Mutating an antibody Fv against a FlgD/Vpr Ig-like domain-containing protein

Target, a FlgD/Vpr Ig-like domain-containing protein from Candidatus Marinimicrobia: MKIRHCCVIFNAAWSEGTDFITSINDEPDHILPIDHLVLRNYPNPFNPSTTLRYSLPEKSQVTLVIFDIRGNAIRTIKEGDLSSGWHEWLWDGRGESGQLVATGIYFARLQAGANSRVIKMVYLK

Starting Fv, numbered sequentially along each chain: VH: EVQLVESGGGLVQPKGSLKLSCATSGFTFSDYTMHWVRQAPGKDLEWVARILPKKYNYATYYAASVKDRITISRDDSQSMLYLEMNSLRSEDTAMYYCVRLNDYFAGPRFDFWGQGTTLTVSS VL: EIQMTQTTSSLSASLGDRVTISCRASQDVEGELNWYQQQPDGAVKLLIYYSFLLHSGVPSRFSGSGSGTDYSLTITNLEQEDIATYFCQQSFSSPWTFGGGTKLEIK

The predicted pose of the binder on its target:
């Protein structure tokens, strides 16, 4: 069962600045920036659980992958098509086989349609 | 072994046209977003254009400085990337590089570059 | 668009030295900062991506660091083959932009 404390923490942490991002992109044929997804995790550093929260500017096919620092995929989540807006996923710090990962640096990569975003996460026991 | 080989550069008159080619081998070309990057003599590297794989309908994106004068295209069956340039100006004089995007794992980067081909627009 | 600044345009050093090349972004690029080596003949190769990750085949005497707007490339035990121009590049926001380069020469 996922437990989420989303509305207070995530709204305060991630709601600012998104309006300014929509006016910065100068890509042809786009009024809104589409080269920049939002992806964050909280807490960071984490022990051993962290919630990945991400914003989709449009309906997209979503895949999340957790990598170790060597680039090995240690957890893959295929969400399929998700609507625009905010989404989240709790990572319990375990790989595909259920083993708890070691202390260190991890990367979360979000693929949403043709676009992607990566963040660095730090596990500290 | 990944190889990217540009050709088609040369000397052209202002307002002229030229088409650059990039022959690729050693990887599954159809899976990759491909880019062109240029460098005018003594200047910074400048991103020019990109074209996405068939999975994303070959979507194209251009730098504002070249929009409406340049067309990027690809032929997946021959593993070829192209850059067609029209209405050439003196500021288009540069070394042009074919580059491969790698965005797997930890973020986007240009992991292989061609040797470059030089375009000179006469004064 | 994001401007990338390498304030040192050229740098001279001796073989075996440690050198550090700096790069500043006009806004936070959240670690999405790459380093490239351009040889005198124009050949370009990737060295470092995501500010500190070493690209395959690059010698471990190259390293990257930094966060936010400030990043560095460090070369230790400088060798003759390191004569090149070094460019940073942000990959955070399109258009992806490059620094002006730092030319490294060996005394």
């Amino acid at each position: 069962m996922k437990i989420r404390h989303c509305c207070v923490i995530f709204n305060a942490a991630w709601s600012e600045g998104t309006d300014f991002i929509t006016s910065i992109n100068d890509e042809p044929d786009h009024i809104l920036p589409i080269d920049h997804l939002v992806l964050r995790n909280y807490p960071n550093p984490f022990n051993p659980s962290t919630t990945l929260r991400y914003s989709l500017p449009e309906k997209s096919q979503v895949t999340l992958v957790i990598f170790d620092i060597r680039g090995n995929a240690i957890r893959t989540i295929k969400e399929g098509d998700l609507s625009s807006g905010w989404h989240e996923w709790l990572w319990d710090g375990r790989g595909e086989s259920g083993q708890l990962v070691a202390t260190g640096i991890y990367f979360a990569r979000l693929q949403a349609g043709a676009n992607s975003r990566v963040i660095k996460m730090v596990y500290l026991k | 072994e990944v190889q990217l080989v540009e050709s088609g550069g040369g000397l052209v008159q202002p307002k002229g046209s030229l088409k650059l080619s990039c022959a690729t081998s050693g990887f599954t070309f159809s899976d990759y977003t491909m880019h062109w990057v240029r460098q005018a003599p003594g200047k910074d590297l400048e991103w020019v254009a990109r074209i996405l794989p068939k999975k994303y309908n070959y979507a194209t994106y251009y730098a504002a400085s070249v929009k409406d004068r340049i067309t990027i295209s690809r032929d997946d069956s021959q593993s070829m990337l192209y850059l067609e340039m029209n209405s050439l100006r003196s500021e288009d004089t540069a070394m042009y590089y074919c580059v491969r995007l790698n965005d797997y794992f930890a973020g986007p980067r240009f992991d292989f570059w061609g040797q470059g081909t030089t375009l000179t627009v006469s004064s | 668009e994001i401007q990338m600044t390498q304030t040192t345009s050229s740098l001279s050093a001796s073989l075996g030295d440690r050198v550090t090349i700096s790069c500043r972004a006009s806004q936070d690029v959240e670690g999405e900062l790459n380093w490239y080596q351009q040889q005198p003949d124009g050949a370009v190769k990737l060295l470092i991506y995501y500010s500190f990750l070493l690209h395959s085949g690059v010698p471990s005497r190259f390293s990257g660091s930094g966060s936010g707007t400030d990043y560095s490339l460090t070369i230790t035990n400088l060798e003759q083959e390191d004569i090149a121009t070094y460019f940073c590049q942000q990959s955070f926001s399109s258009p992806w932009t490059f620094g002006g380069g730092t030319k490294l020469e060996i005394k």

All structures and binding changes here were predicted by computer, not measured at the bench.

Design 1. Heavy-chain D103K was strongly disfavored by the calculation. In the template, the best design so far, this CDR-H3 aspartate formed a salt bridge with target R109 and hydrogen-bonded to it through the backbone. With lysine, no reliable complex emerged, probably because a complementary charge pair had become a repulsive one.

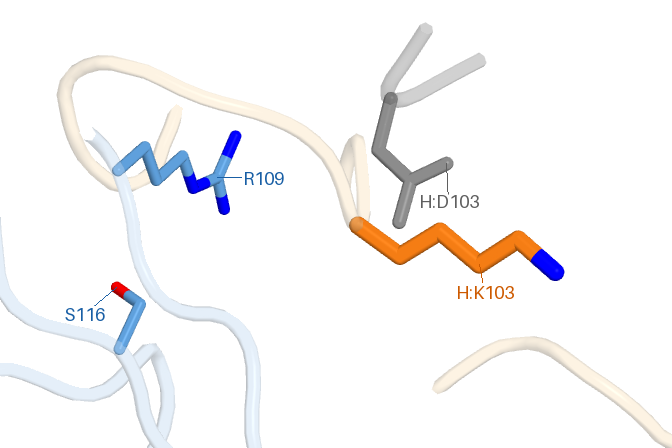
Heavy-chain D103K near target R109 and S116, with the old side chain in gray, the new one in orange and target residues in blue. Each close-up shows one of several predicted models, with close polar atoms joined by dashes; the text goes by what most predictions agree on, which may be fewer bonds.

Design 2. Heavy-chain Y56T ranked far lower than the template. The CDR-H2 tyrosine had rested against target G113 and A114 and hydrogen-bonded to the G113 backbone. Threonine keeps a hydroxyl but was presumably too short to reach that loop, and the model could not place the antibody with any certainty.

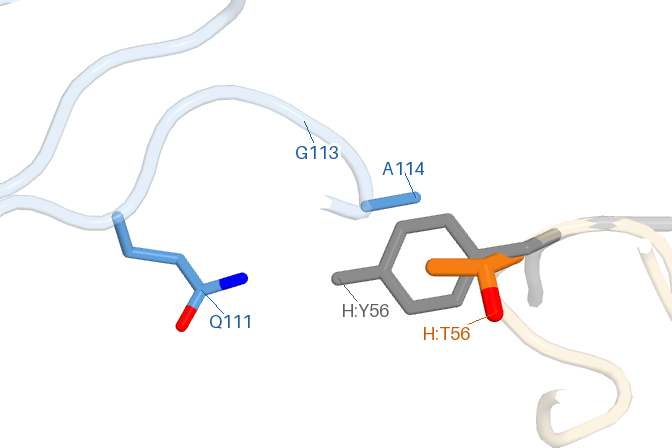
Heavy-chain Y56T with target Q111, G113 and A114.

Design 3. Heavy-chain R50M left the ranking essentially unchanged. This CDR-H2 arginine had no consistent contact with the target, whereas methionine lay against target C6 and I9 in a shifted pose. The new hydrophobic contact brought no evident gain, and the template kept its arginine.

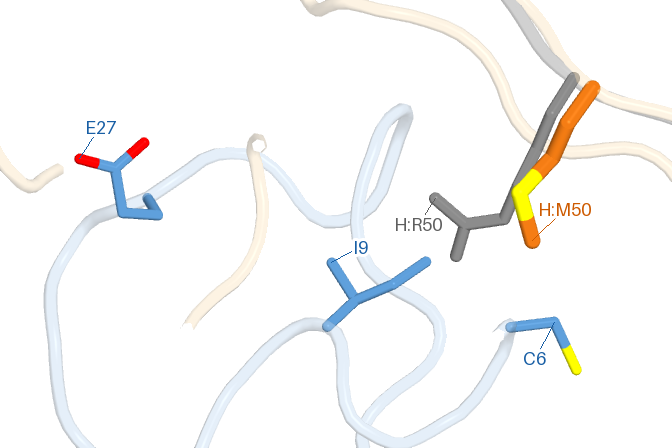
Heavy-chain R50M with target C6, I9 and E27.

Design 4. Heavy-chain F105G was predicted to diminish binding sharply. The CDR-H3 phenylalanine had sat against target F67, G71 and F107, a largely aromatic patch. Glycine removes the ring and loosens the backbone, and either effect could explain why no dependable binding mode remained.

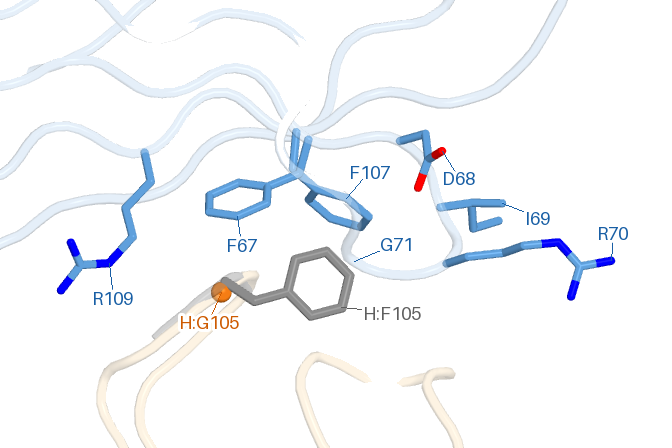
Heavy-chain F105G, overlaid on the template's pose, with target F67, G71 and F107.

Design 5. With heavy-chain F105I, the antibody was again much less likely to bind, by the model. Isoleucine preserved the hydrophobic character, yet gave no convincing complex. Together with the glycine result, this suggested that the patch around target F67 and F107 needed the reach and flat face of a ring.

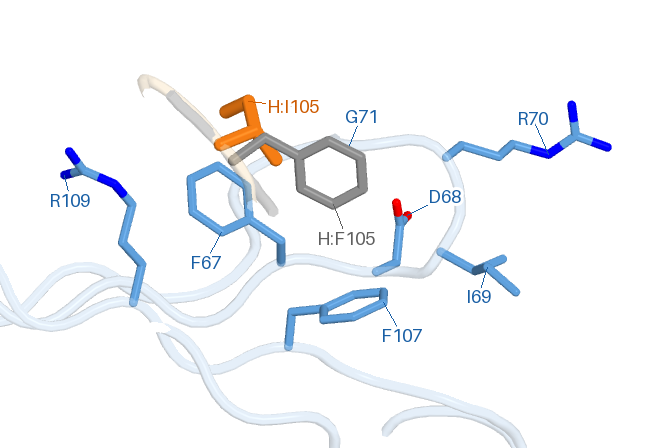
Heavy-chain F105I, overlaid on the template's pose, with target F67, G71 and F107.

Design 6. The calculation heavily disfavored heavy-chain A106Y. The CDR-H3 alanine had touched target F107 with only a methyl group, and the tyrosine variant could not be docked reliably. Although an aromatic neighbor might seem to suit a phenylalanine, there was probably no room for another ring here.

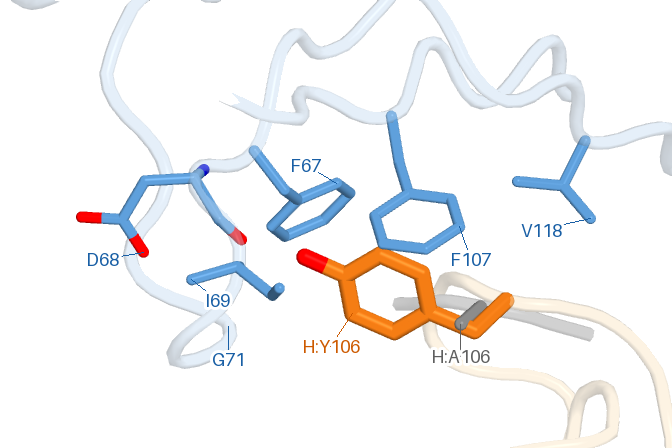
Heavy-chain A106Y, overlaid on the template's pose, with target F67, F107 and V118.

Design 7. Light-chain F52W ranked well below the template. In CDR-L2, the phenylalanine had leaned on target F107 and K120, whose long aliphatic stem can support a ring. Tryptophan left the placement of the antibody uncertain, perhaps because the larger indole did not fit the same space.

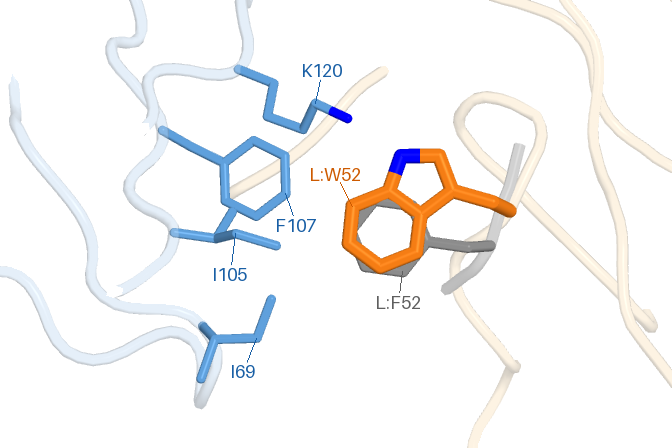
Light-chain F52W with target I105, F107 and K120.

Design 8. A large loss of binding was predicted for light-chain Y50N. This CDR-L2 tyrosine had spanned target F107, V118 and K120, on the face of the strands. Asparagine, short and polar, was probably unable to cover that mostly nonpolar surface, and no well-defined complex was found.

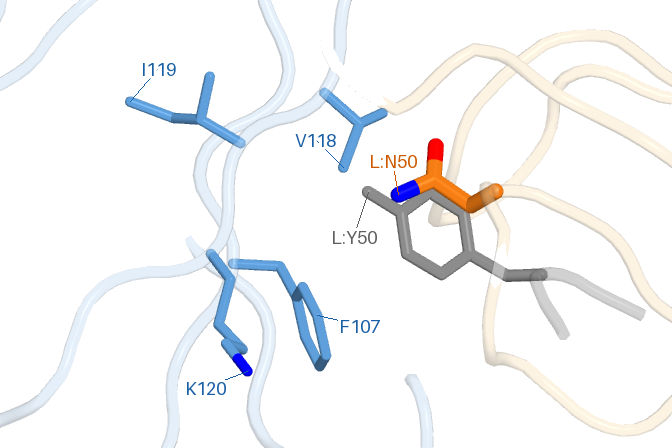
Light-chain Y50N with target F107, V118 and K120.

Design 9. Light-chain H55D was favored by the calculation and entered the template. Neither histidine nor aspartate made a lasting target contact from this CDR-L2 position. The pose moved, however, and light-chain F92 gained a backbone hydrogen bond to target R117. The benefit therefore looked indirect, and the contacts did not reveal how the mutation caused it.

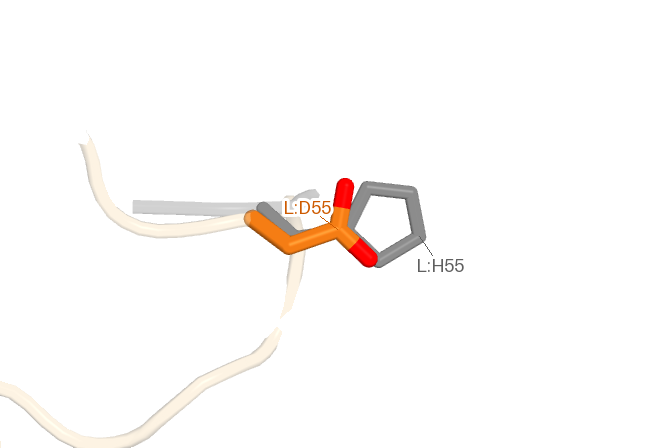
Light-chain H55D, with no target residue close enough to be drawn.

Design 10. Heavy-chain Y104G ranked far lower than the new template. The CDR-H3 tyrosine had lain against target F67, and without it the model settled on no trustworthy arrangement. Lost aromatic packing was a likely cause, though glycine may also have unsettled the loop carrying heavy-chain D103 and F105.

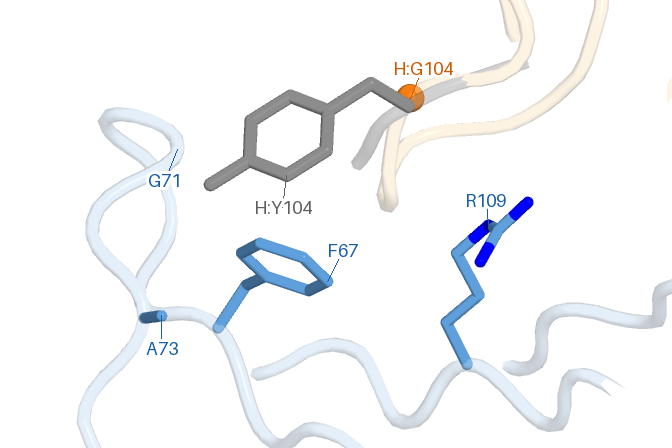
Heavy-chain Y104G, overlaid on the template's pose, with target F67, G71, A73 and R109.

Design 11. Light-chain S93D was predicted to boost binding, and it joined H55D in the template. The CDR-L3 serine had no regular partner on the target. In the altered pose, the aspartate came close to target D26, a like-charge pairing that would ordinarily be unfavorable. The contacts thus offered no explanation for the gain.

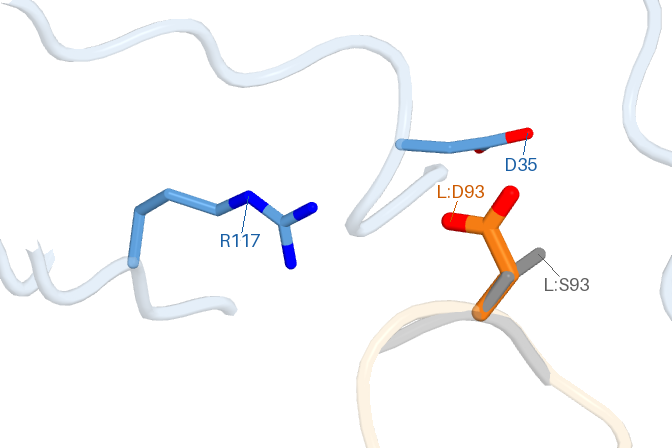
Light-chain S93D with target D35 and R117, the earlier binder overlaid on the new pose.

Design 12. Light-chain Y50F ranked lower than the template. Phenylalanine still covered target F107, V118 and K120, although the pose shifted. The milder penalty than with asparagine suggested that the ring did much of the work. The hydroxyl apparently helped too, but no hydrogen bond to the target accounted for that.

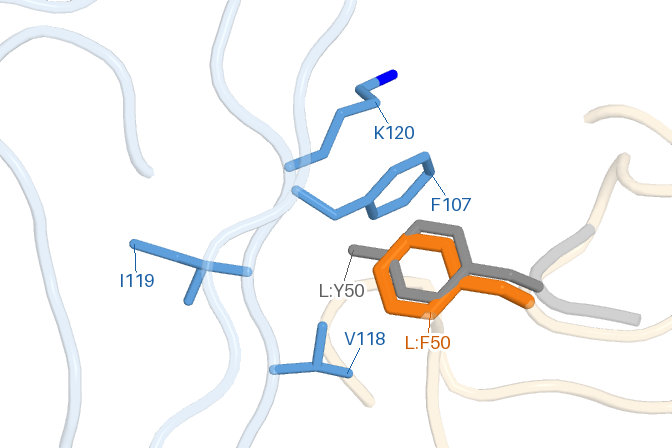
Light-chain Y50F with target F107, V118 and K120.

Design 13. Light-chain Y50G made the antibody far less likely to bind, by the model. With no side chain to lay across target F107, V118 and K120, it had no credible docked position. The series was consistent with a need for an aromatic ring here, with tyrosine the best residue tested.

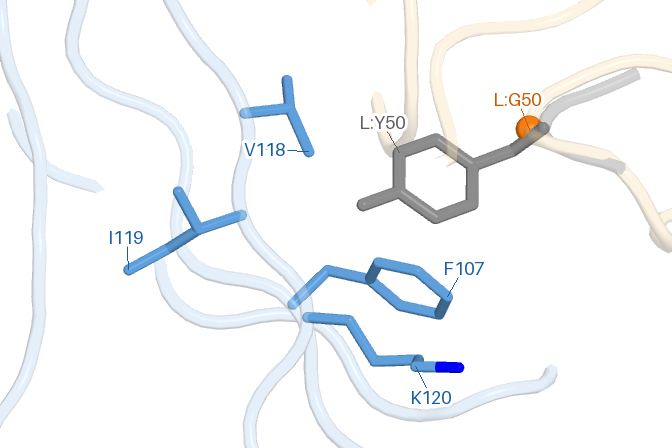
Light-chain Y50G with target F107, V118 and K120.

Design 14. Light-chain F92Q was strongly disfavored by the calculation. This CDR-L3 residue had packed against target R117 at the start, and in the template its backbone hydrogen-bonded to that arginine. Glutamine only grazed R117, the pose changed, and light-chain E32 lost its salt bridge to the same residue. The ring may have helped hold the arginine where these polar partners could reach it.

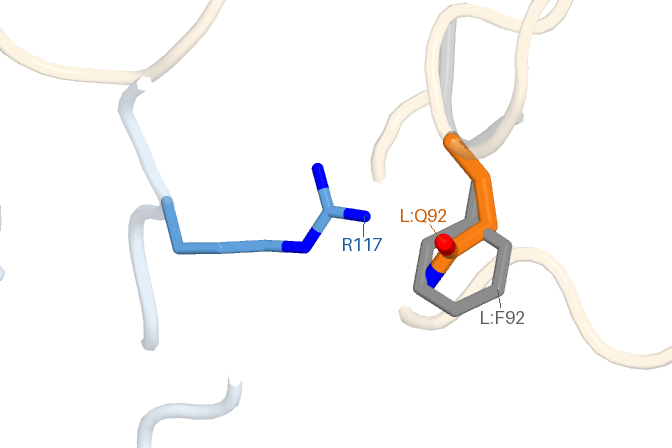
Light-chain F92Q with target R117.

Design 15. The model predicted weaker binding for heavy-chain Y56F. In a shifted pose, the ring stayed against target G113 and A114, but the hydrogen bond to the G113 backbone was gone. Since threonine had fared much worse, the position seemed to need both the ring for packing and a hydroxyl held at its far end.

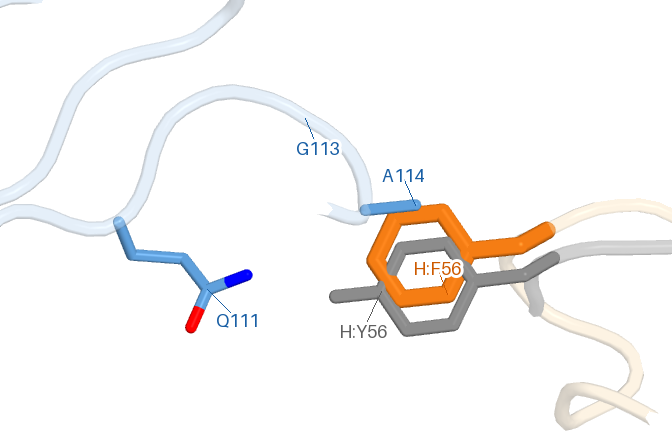
Heavy-chain Y56F with target Q111, G113 and A114.

Design 16. Heavy-chain G107I ranked far below the template. The CDR-H3 glycine had only brushed target V118, and isoleucine yielded no reliable complex. The branched side chain may have crowded the target, or the loop may have needed a backbone conformation that glycine adopts more easily.

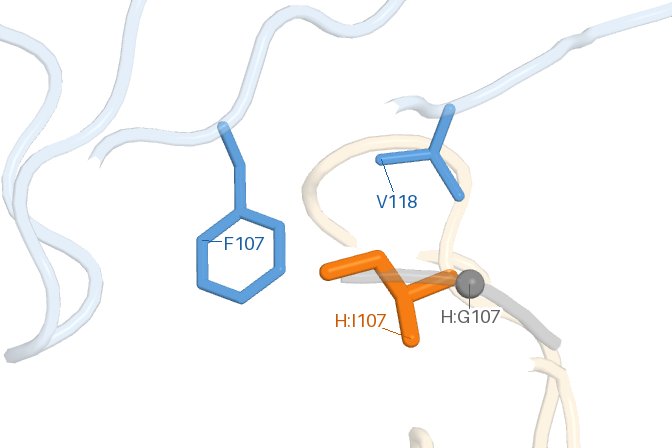
Heavy-chain G107I, overlaid on the template's pose, with target F107 and V118.

Design 17. Heavy-chain P108K ranked higher than the template and was kept. The CDR-H3 proline had made no persistent target contact, whereas lysine hydrogen-bonded to both the backbone and the side chain of target S116. Heavy-chain D103 also gained a hydrogen bond to that serine. A long, flexible donor plausibly suited this polar site, though removing proline may also have let the loop adjust.

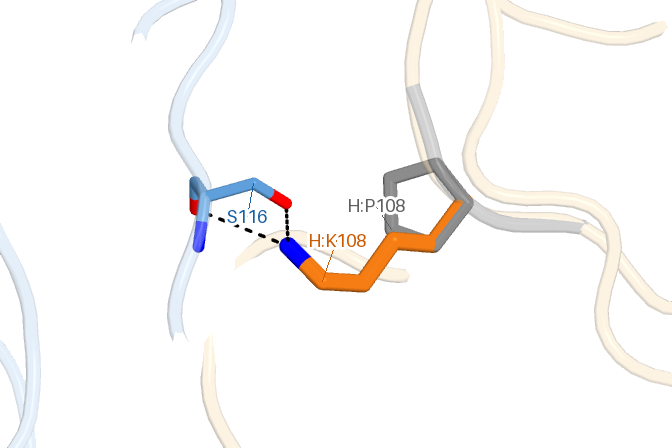
Heavy-chain P108K with target S116, the earlier binder overlaid on the new pose.

The best design overall combined light-chain H55D + S93D with heavy-chain P108K. It ranked far higher than the starting Fv, and its interface was predicted with confidence.

Final Fv: VH: EVQLVESGGGLVQPKGSLKLSCATSGFTFSDYTMHWVRQAPGKDLEWVARILPKKYNYATYYAASVKDRITISRDDSQSMLYLEMNSLRSEDTAMYYCVRLNDYFAGKRFDFWGQGTTLTVSS VL: EIQMTQTTSSLSASLGDRVTISCRASQDVEGELNWYQQQPDGAVKLLIYYSFLLDSGVPSRFSGSGSGTDYSLTITNLEQEDIATYFCQQSFDSPWTFGGGTKLEIK

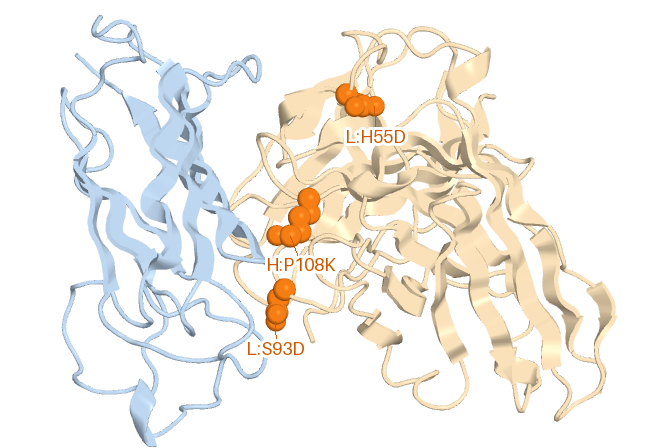
The whole final complex, with the target in pale blue, the binder in pale orange and the side chains that differ from the start as orange spheres.

The predictions favored a binder that covered target F67, F107, V118 and the stem of K120 with closely fitted aromatic rings. Heavy-chain Y104 and F105 and light-chain Y50 and F52 supplied these, while heavy-chain A106 and G107 did best left small. Light-chain L53 also lay against target F107, but was never varied.

Around that core, the model favored matched polar partners: an aspartate at heavy-chain 103 for target R109, a tyrosine at heavy-chain 56 for the target G113 backbone, and a lysine at heavy-chain 108 for target S116. Target R117 was held by the ring of light-chain F92 and a salt bridge from light-chain E32, while light-chain E30 paired with target R40. Neither glutamate was tested by mutation. Aspartates at light-chain 55 and 93 were also favored, for reasons the contacts left unclear.

The calculations argued against putting a positive charge opposite target R109, removing or enlarging the contacting rings, adding bulk at heavy-chain 106 or 107, and dropping the hydroxyl from heavy-chain Y56 or light-chain Y50. Every predicted gain came from a position that had no consistent target contact beforehand, with the existing contact residues left in place.